# Side-chain swaps in a minibinder against a Bifidobacterium MobC protein

Target, a MobC family plasmid mobilization relaxosome protein: MSTHRTDVRPVRKEITFSHDEWEQSRELYNLVKGGRGYATYMKFARDMLMHGSVHTVRVTTDPATFRPDIARIGNNINQIAHTANATGAITDEQAAELIEGMDRIRAILLDLHHDYTQAVTEGWH

Starting binder, 82 residues: SPPSEEEIREAIRELAETGDGGELAEALRRLSDMRAVEVLIAAVDASMARFPEAMKSPEAGRAFIRGWESLARQLDRLLRRM

Folding the sequences together gives this model.
């Protein structure tokens, strides 16, 4: 377990992938390696981490990160629906919760749209 | 086959005016993921524009809430398929 003085990359980290994540990452490497001069996958991966952090994260969207917000919004909507059906009206407090939920849903959708359009249209210029 | 732009507009109008998301759900199943996101944004905006009416009458209020239950359900469904 020795390190040479000429080893310019002494820090090692491990990254785990799902099967689908690995396949997609490998496909992207194979697509760009010749045109961008990546002799190895590790050179490609390092460059993406260093220079494409915003774009790379956005290319592989994980919708599971939004599920807690969606669950909370859905529960609030269900509670308001029960109350409004019983009384026939929504209160100012319920209206504020609906607006907050609507704004959150819209923000999630805009984030998804921006991720997708950046991944499709920008390339890496 | 994908839904026409007219079908999409009608589905959005139905959701916003009546709270019935059935036609919107059907249209979203036939769309690509990116197009479905765009259509859901338009549907959210159309529903939000109905908020003043929703505060004025119980019928409009029920339609508004029903539409939002549908939008939340469709967003969850879209996220699962992406």
């Amino acid at each position: 377990m020795s390190t040479h003085r000429t080893d310019v990359r002494p820090v090692r980290k491990e990254i785990t992938f799902s099967h689908d994540e690995w396949e997609q990452s490998r496909e992207l490497y194979n697509l760009v390696k010749g045109g961008r001069g990546y002799a190895t996958y590790m050179k490609f991966a390092r460059d993406m981490l260093m220079h494409g952090s915003v774009h790379t994260v956005r290319v592989t969207t994980d919708p599971a990160t939004f599920r807690p917000d969606i669950a909370r919004i859905g529960n609030n909507i269900n509670q308001i629906a029960h109350t409004a059906n019983a009384t026939g009206a929504i209160t100012d407090e319920q209206a504020a919760e609906l607006i907050e939920g609507m704004d959150r849903i819209r923000a999630i959708l805009l984030d998804l749209h921006h991720d997708y359009t950046q991944a499709v249209t920008e390339g890496w210029h | 086959s994908p839904p026409s732009e007219e079908e999409i507009r009608e589905a959005i109008r139905e959701l916003a005016e009546t709270g019935d998301g059935g036609e919107l759900a059907e249209a979203l199943r036939r769309l690509s993921d990116m197009r479905a996101v765009e259509v859901l944004i338009a549907a959210v905006d159309a529903s939000m524009a109905r908020f003043p009416e929703a505060m004025k009458s119980p019928e409009a209020g029920r339609a508004f809430i029903r539409g939002w239950e549908s939008l939340a359900r469709q967003l969850d469904r879209l996220l699962r398929r992406m």

The site is a largely helical, hydrophobic surface that includes target Leu98, Met102 and Leu109, along with the charged Arg67 and Arg106. The binder meets it with helices 3 and 4. All structures and outcomes are computed rather than measured, with each effect judged by comparing predicted interfaces. Every swap is made in the binder, and each mutant is built on and compared with the best design so far, called the reference.

## 1. Positions 34, 45 and 79

This mutant has valine in place of Met34, proline in place of Asp45 and tryptophan in place of Leu79. Originally, Met34 touches target Tyr116, Asp45 forms a salt bridge with target Arg106, and Leu79 rests against target Pro63, Phe66 and Leu112.

With these swaps, the binder is predicted to hold the target far less firmly, and no reliable complex emerges. Proline removes the charge and probably disturbs helix 3, but any of the swaps could be responsible.

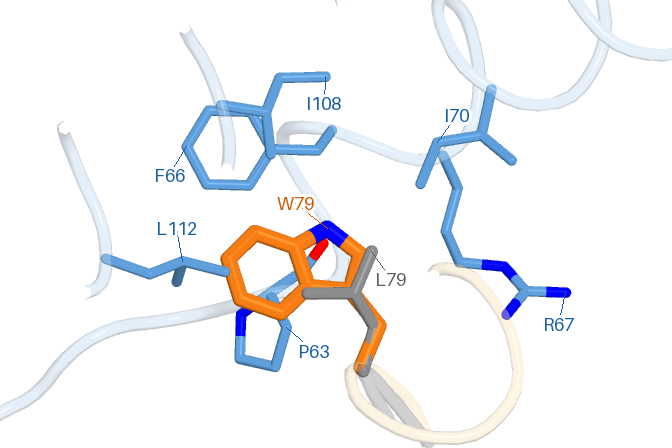
Tryptophan (orange) in place of Leu79 (gray), overlaid on the reference pose, with target residues including Pro63, Phe66 and Leu112 in blue. In every panel, a dashed line is a polar contact in that particular model; the text counts only contacts that most of the models share.

## 2. Position 48

Isoleucine goes in place of Met48, which lies against target Met102. Calculations indicate that this strongly disfavors complex formation, leaving the binder's placement uncertain. A side chain branched close to the backbone may fit poorly where flexible methionine can adapt.

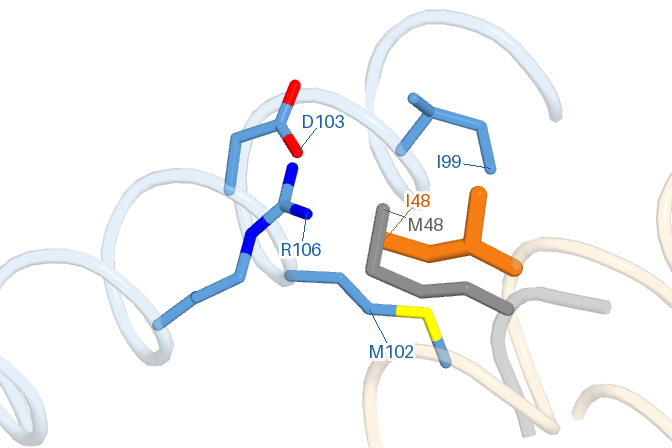
Isoleucine in place of Met48, near target Ile99, Met102, Asp103 and Arg106.

## 3. Position 33

Proline goes in place of Asp33, a helix 3 residue with no consistent target contact. Scoring places the modelled mutant far below the reference, without a dependable pose. Contacts do not explain this, though proline may alter the local backbone in this sequence.

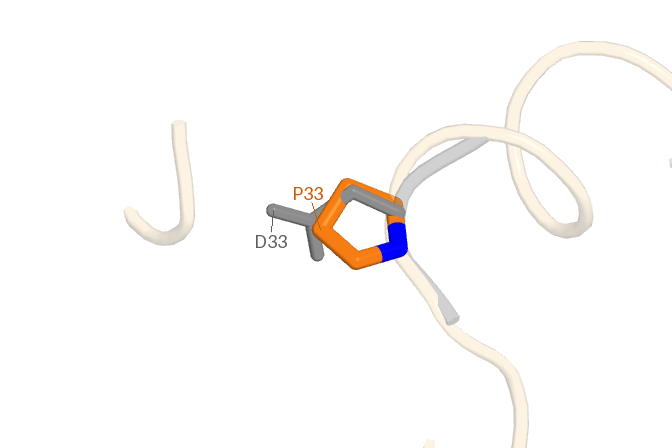
Proline in place of Asp33, overlaid on the reference pose, with no target residue close enough to show.

## 4. Position 41

Leucine goes in place of Ile41, which touches target Leu109 and Leu110. Taken on its own, the swap appears binding-neutral in the prediction and is not kept. Leucine retains both partners, as seems reasonable for a hydrophobic side chain of equal size, while binder Leu79 loses target Leu112.

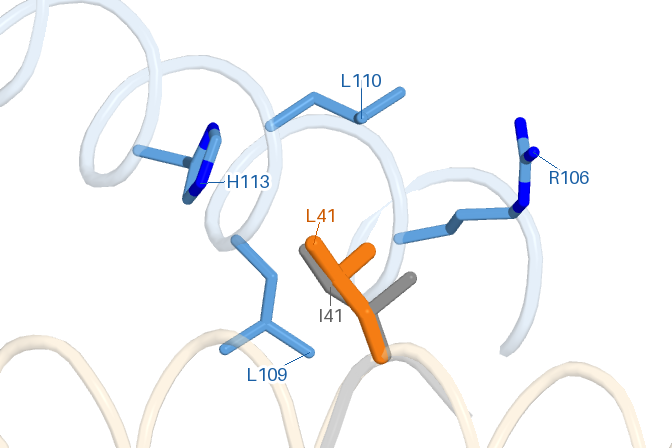
Leucine in place of Ile41, near target Leu109 and Leu110, with the old binder overlaid on the new pose.

## 5. Position 75

Methionine goes in place of Leu75, which meets target Ile70 and Leu109 from helix 4. The binder is expected to hold the target about as firmly, and the reference stands. Methionine additionally reaches target Ile105, but binder Val37 and Leu40 lose target Leu109, so gains and losses may cancel.

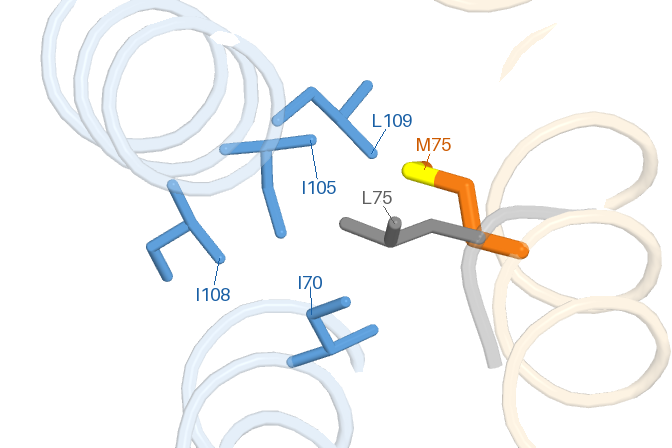
Methionine in place of Leu75, among target Ile70, Ile105, Ile108 and Leu109.

## 6. Positions 41 and 80

This mutant has valine in place of Ile41, which touches target Leu109 and Leu110, and alanine in place of Arg80, which sits near the like charge of target Arg67.

Calculations indicate that the pair strongly disfavors complex formation, and they yield no trustworthy pose. Valine may be too short, outweighing any relief of charge repulsion, but the two effects cannot be separated.

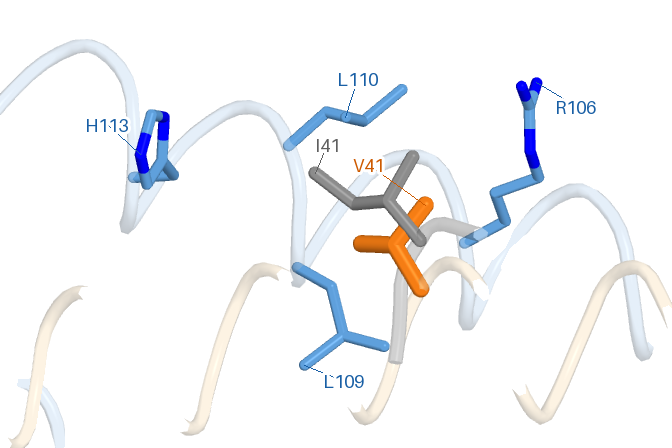
Valine in place of Ile41, near target Arg106, Leu109, Leu110 and His113.

## 7. Positions 34 and 69

Glutamine goes in place of Met34, beside target Tyr116, and arginine in place of Glu69, which touches target Ile77 from helix 4. Scoring places the modelled mutant above the starting design, making it the new reference.

Both contacts persist, and Arg69 adds a hydrogen bond to target Asn78. Elsewhere, binder Leu75 gains target Ile108, while binder Asp76 loses its salt bridge to target Arg67. Arginine plausibly suits this spot by combining a long aliphatic stem with a hydrogen-bonding tip, although neither swap is tested alone.

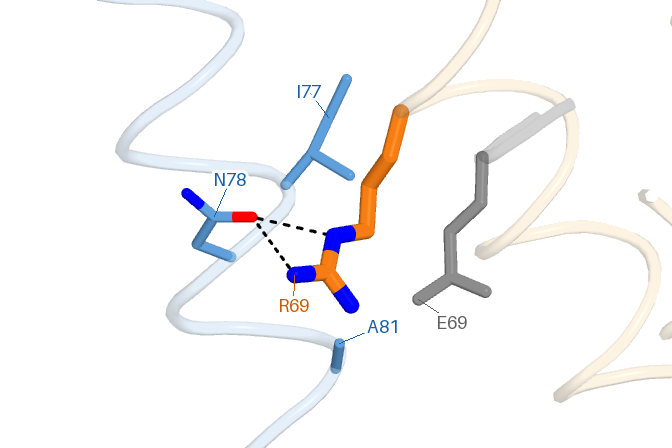
Arginine in place of Glu69, beside target Ile77, Asn78 and Ala81.

## 8. Position 40

Methionine goes in place of Leu40, a helix 3 neighbor of target Leu109. By itself, the swap appears neutral for predicted binding and is not carried forward. Methionine makes the same contact, suggesting that either hydrophobic side chain serves.

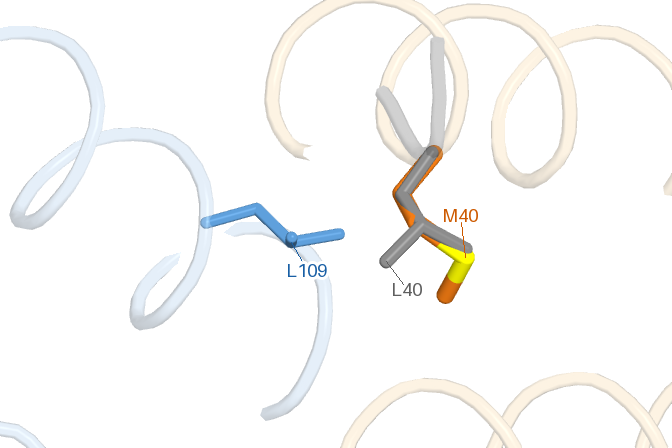
Methionine in place of Leu40, beside target Leu109.

## 9. Positions 33, 41 and 64

This mutant has proline in place of Asp33, leucine in place of Ile41 and alanine in place of Phe64. In the reference, Asp33 grazes target Tyr116, Ile41 meets target Leu109 and His113, and Phe64 on helix 4 covers target Leu98 and Met102.

With these swaps, the binder is predicted to hold the target more firmly, and all three are kept. Pro33 and Ala64 make no lasting contact, and Leu41 touches target Leu109 and Leu110. Binder Val44 and Leu71 now reach target Met102, and binder Trp68 reaches target Leu98, so removing the ring may let neighbors settle closer. No single swap can be credited, but proline at 33, very damaging alone in the starting design, is tolerated in this setting.

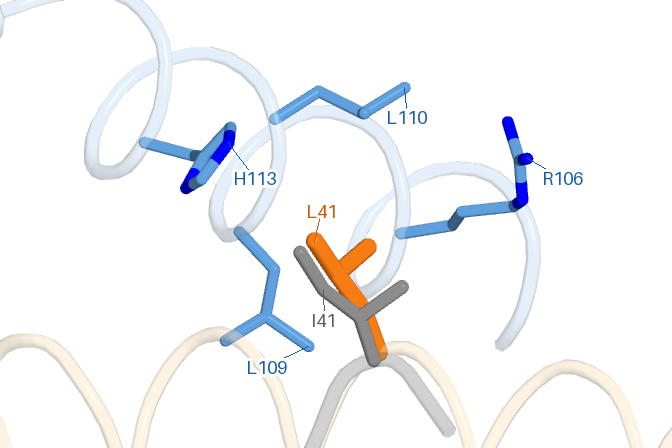
Leucine in place of Ile41, near target Arg106, Leu109, Leu110 and His113.

## 10. Position 68

Methionine goes in place of Trp68, which lies on target Leu98 and Met102 from helix 4. Calculations indicate that this favors complex formation, and the mutant becomes the reference.

Met68 keeps both partners. Binder Arg62 gains target Ala84 and Asn85, while binder Pro58 leaves target Gly88. A slender, flexible chain may follow this surface better than a rigid ring system.

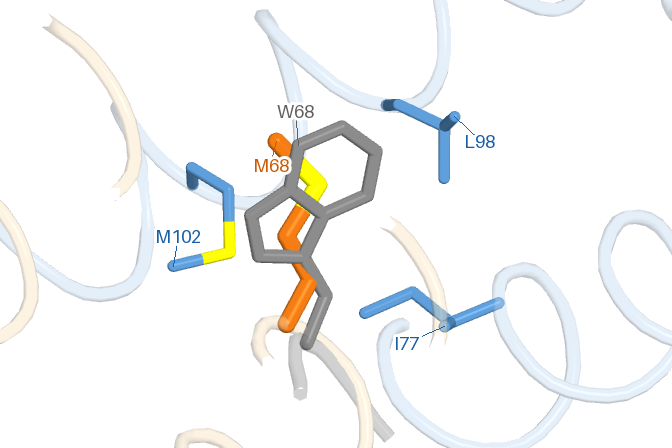
Methionine in place of Trp68, near target Ile77, Leu98 and Met102.

## 11. Position 68

Leucine goes in place of Met68, which touches target Leu98 and Met102. Scoring puts the predicted complex far below the reference, so methionine stays.

Leucine keeps those partners and adds target Ile77, while binder Arg62 loses target Ala84 and Asn85. The contacts alone do not explain so large a drop, but leucine's branched shape may fit less well.

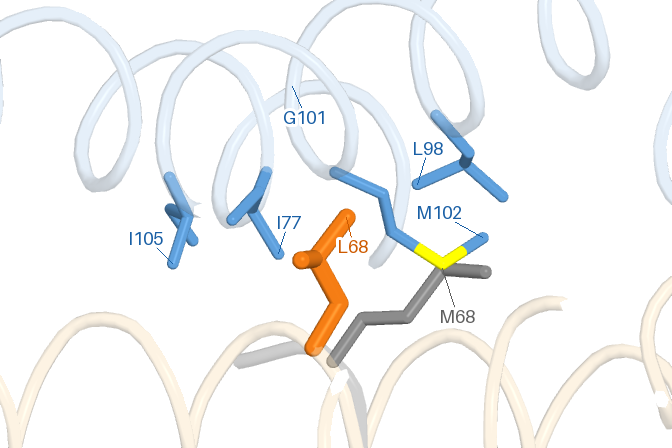
Leucine in place of Met68, near target Ile77, Leu98, Met102 and Ile105.

## 12. Position 79

Glutamate goes in place of Leu79, which meets target Pro63, Phe66, Arg67 and Leu112 late in helix 4. On its own, the swap appears to disfavor modelled binding and is dropped.

Glu79 forms a salt bridge with target Arg67 and a hydrogen bond to the backbone of target Ala64. However, it leaves target Phe66 and Leu112, and binder Asp76 loses the bridge to target Arg67 that it has regained in the reference. The new polar contacts probably fail to repay the lost hydrophobic packing.

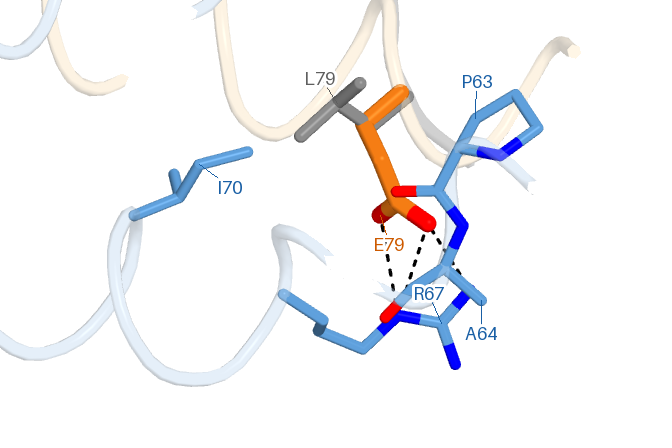
Glutamate in place of Leu79, near target Pro63, Ala64, Arg67 and Ile70, with the old binder overlaid on the new pose.

## 13. Position 51

Valine goes in place of Phe51, which spans target Ala95, Leu98 and Ile99 from helix 3. The binder is predicted to hold the target about as firmly, and the reference is unchanged.

Valine loses target Leu98, but new contacts, such as binder Ala54 with target Ile90, may compensate. Binder Arg62 again loses target Ala84 and Asn85, suggesting that those contacts are dispensable.

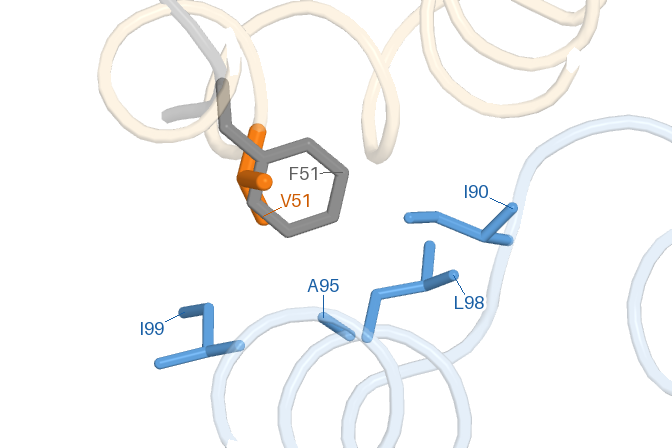
Valine in place of Phe51, near target Ile90, Ala95, Leu98 and Ile99.

## 14. Positions 34, 64 and 68

This mutant has methionine in place of Gln34, phenylalanine in place of Ala64 and tryptophan in place of Met68, all as in the starting sequence. Beforehand, Gln34 touches target Tyr116, binder Ala64 has no stable partner, and Met68 meets target Leu98 and Met102.

Calculations indicate that the combination strongly disfavors complex formation, and it is discarded. Met34 adds target His113, both rings contact target Met102, and binder Phe51 loses target Leu98. Crowding around target Met102 would fit mutants 9 and 10, though position 34 may also contribute.

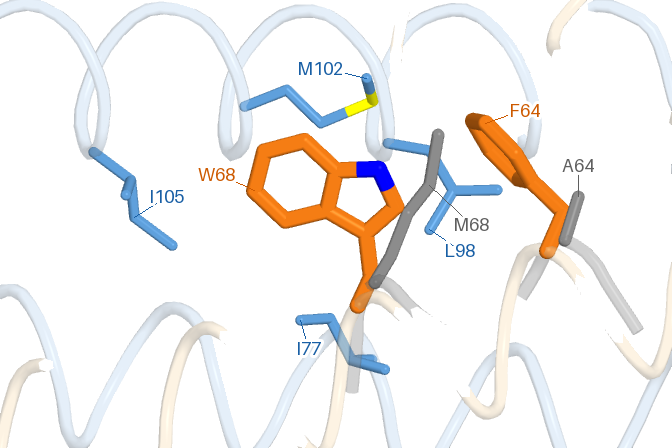
Tryptophan in place of Met68 and phenylalanine in place of Ala64, near target Ile77, Leu98, Met102 and Ile105.

## 15. Positions 40 and 45

Proline goes in place of Leu40, which touches target Leu109, and isoleucine in place of Asp45, the salt-bridge partner of target Arg106. Scoring places the modelled mutant far below the reference, with no convincing bound arrangement. Proline probably distorts helix 3 and isoleucine cannot pair with a charge, so either could account for the loss.

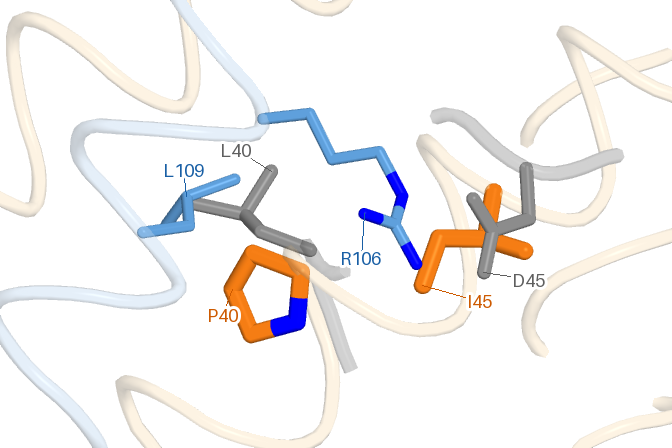
Isoleucine in place of Asp45 and proline in place of Leu40, overlaid on the reference pose near target Arg106 and Leu109.

## 16. Positions 40 and 45

Glutamate goes in place of Leu40 and threonine in place of Asp45, again changing the partners of target Leu109 and Arg106. Taken together, the swaps appear to disfavor predicted binding strongly, and the binder cannot be placed reliably. A charge against a hydrophobic residue and a missing salt bridge are both plausible causes.

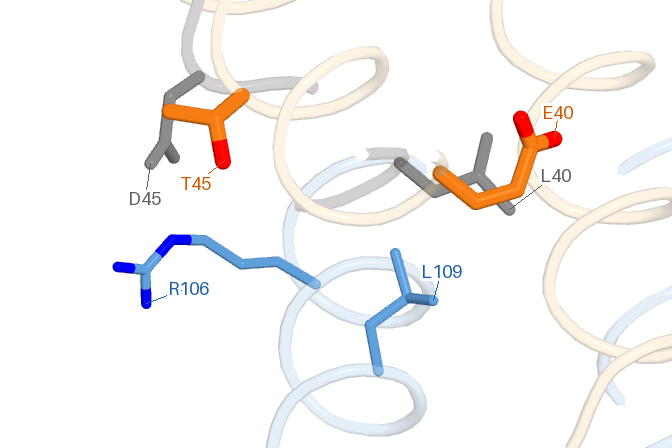
Threonine in place of Asp45 and glutamate in place of Leu40, overlaid on the reference pose near target Arg106 and Leu109.

## Final design and target preferences

The best design is mutant 10, predicted to be far better than the start: SPPSEEEIREAIRELAETGDGGELAEALRRLSPQRAVEVLLAAVDASMARFPEAMKSPEAGRAAIRGMRSLARQLDRLLRRM

It carries Pro33, Gln34, Leu41, Ala64, Met68 and Arg69, and its interface is modelled with confidence.

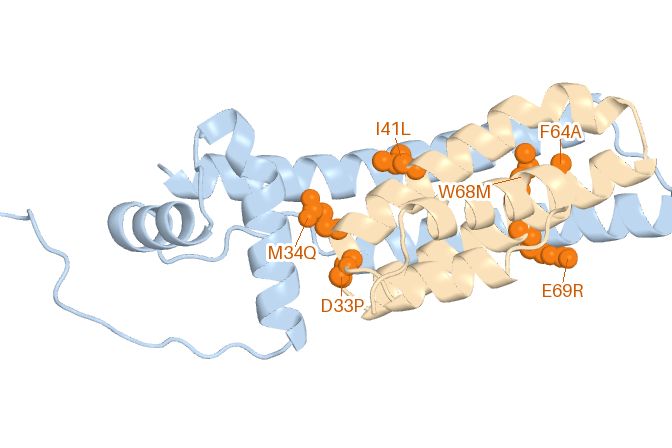
The final complex, with the target pale blue, the binder pale orange and side chains that differ from the start as orange spheres.

The predictions favor a hydrophobic face on binder helices 3 and 4 whose shape matters more than its bulk. Around target Leu98 and Met102, they prefer methionine to isoleucine at binder position 48, and methionine to tryptophan or leucine at 68, alongside a small residue at 64. Near target Leu109, they accept leucine or methionine at binder positions 40 and 75, and leucine or isoleucine at 41. Position 51 takes phenylalanine or valine, while 79 does better with leucine than with glutamate, even when that charge finds a partner.

Among polar residues, the favored design keeps Asp45 opposite target Arg106, Arg69 beside target Asn78 and Gln34 against target Tyr116, although the evidence for each comes from combined swaps. With the same caveat, the predictions argue against paired aromatic rings at binder positions 64 and 68, proline at 40 or 45, and a negative charge at 40.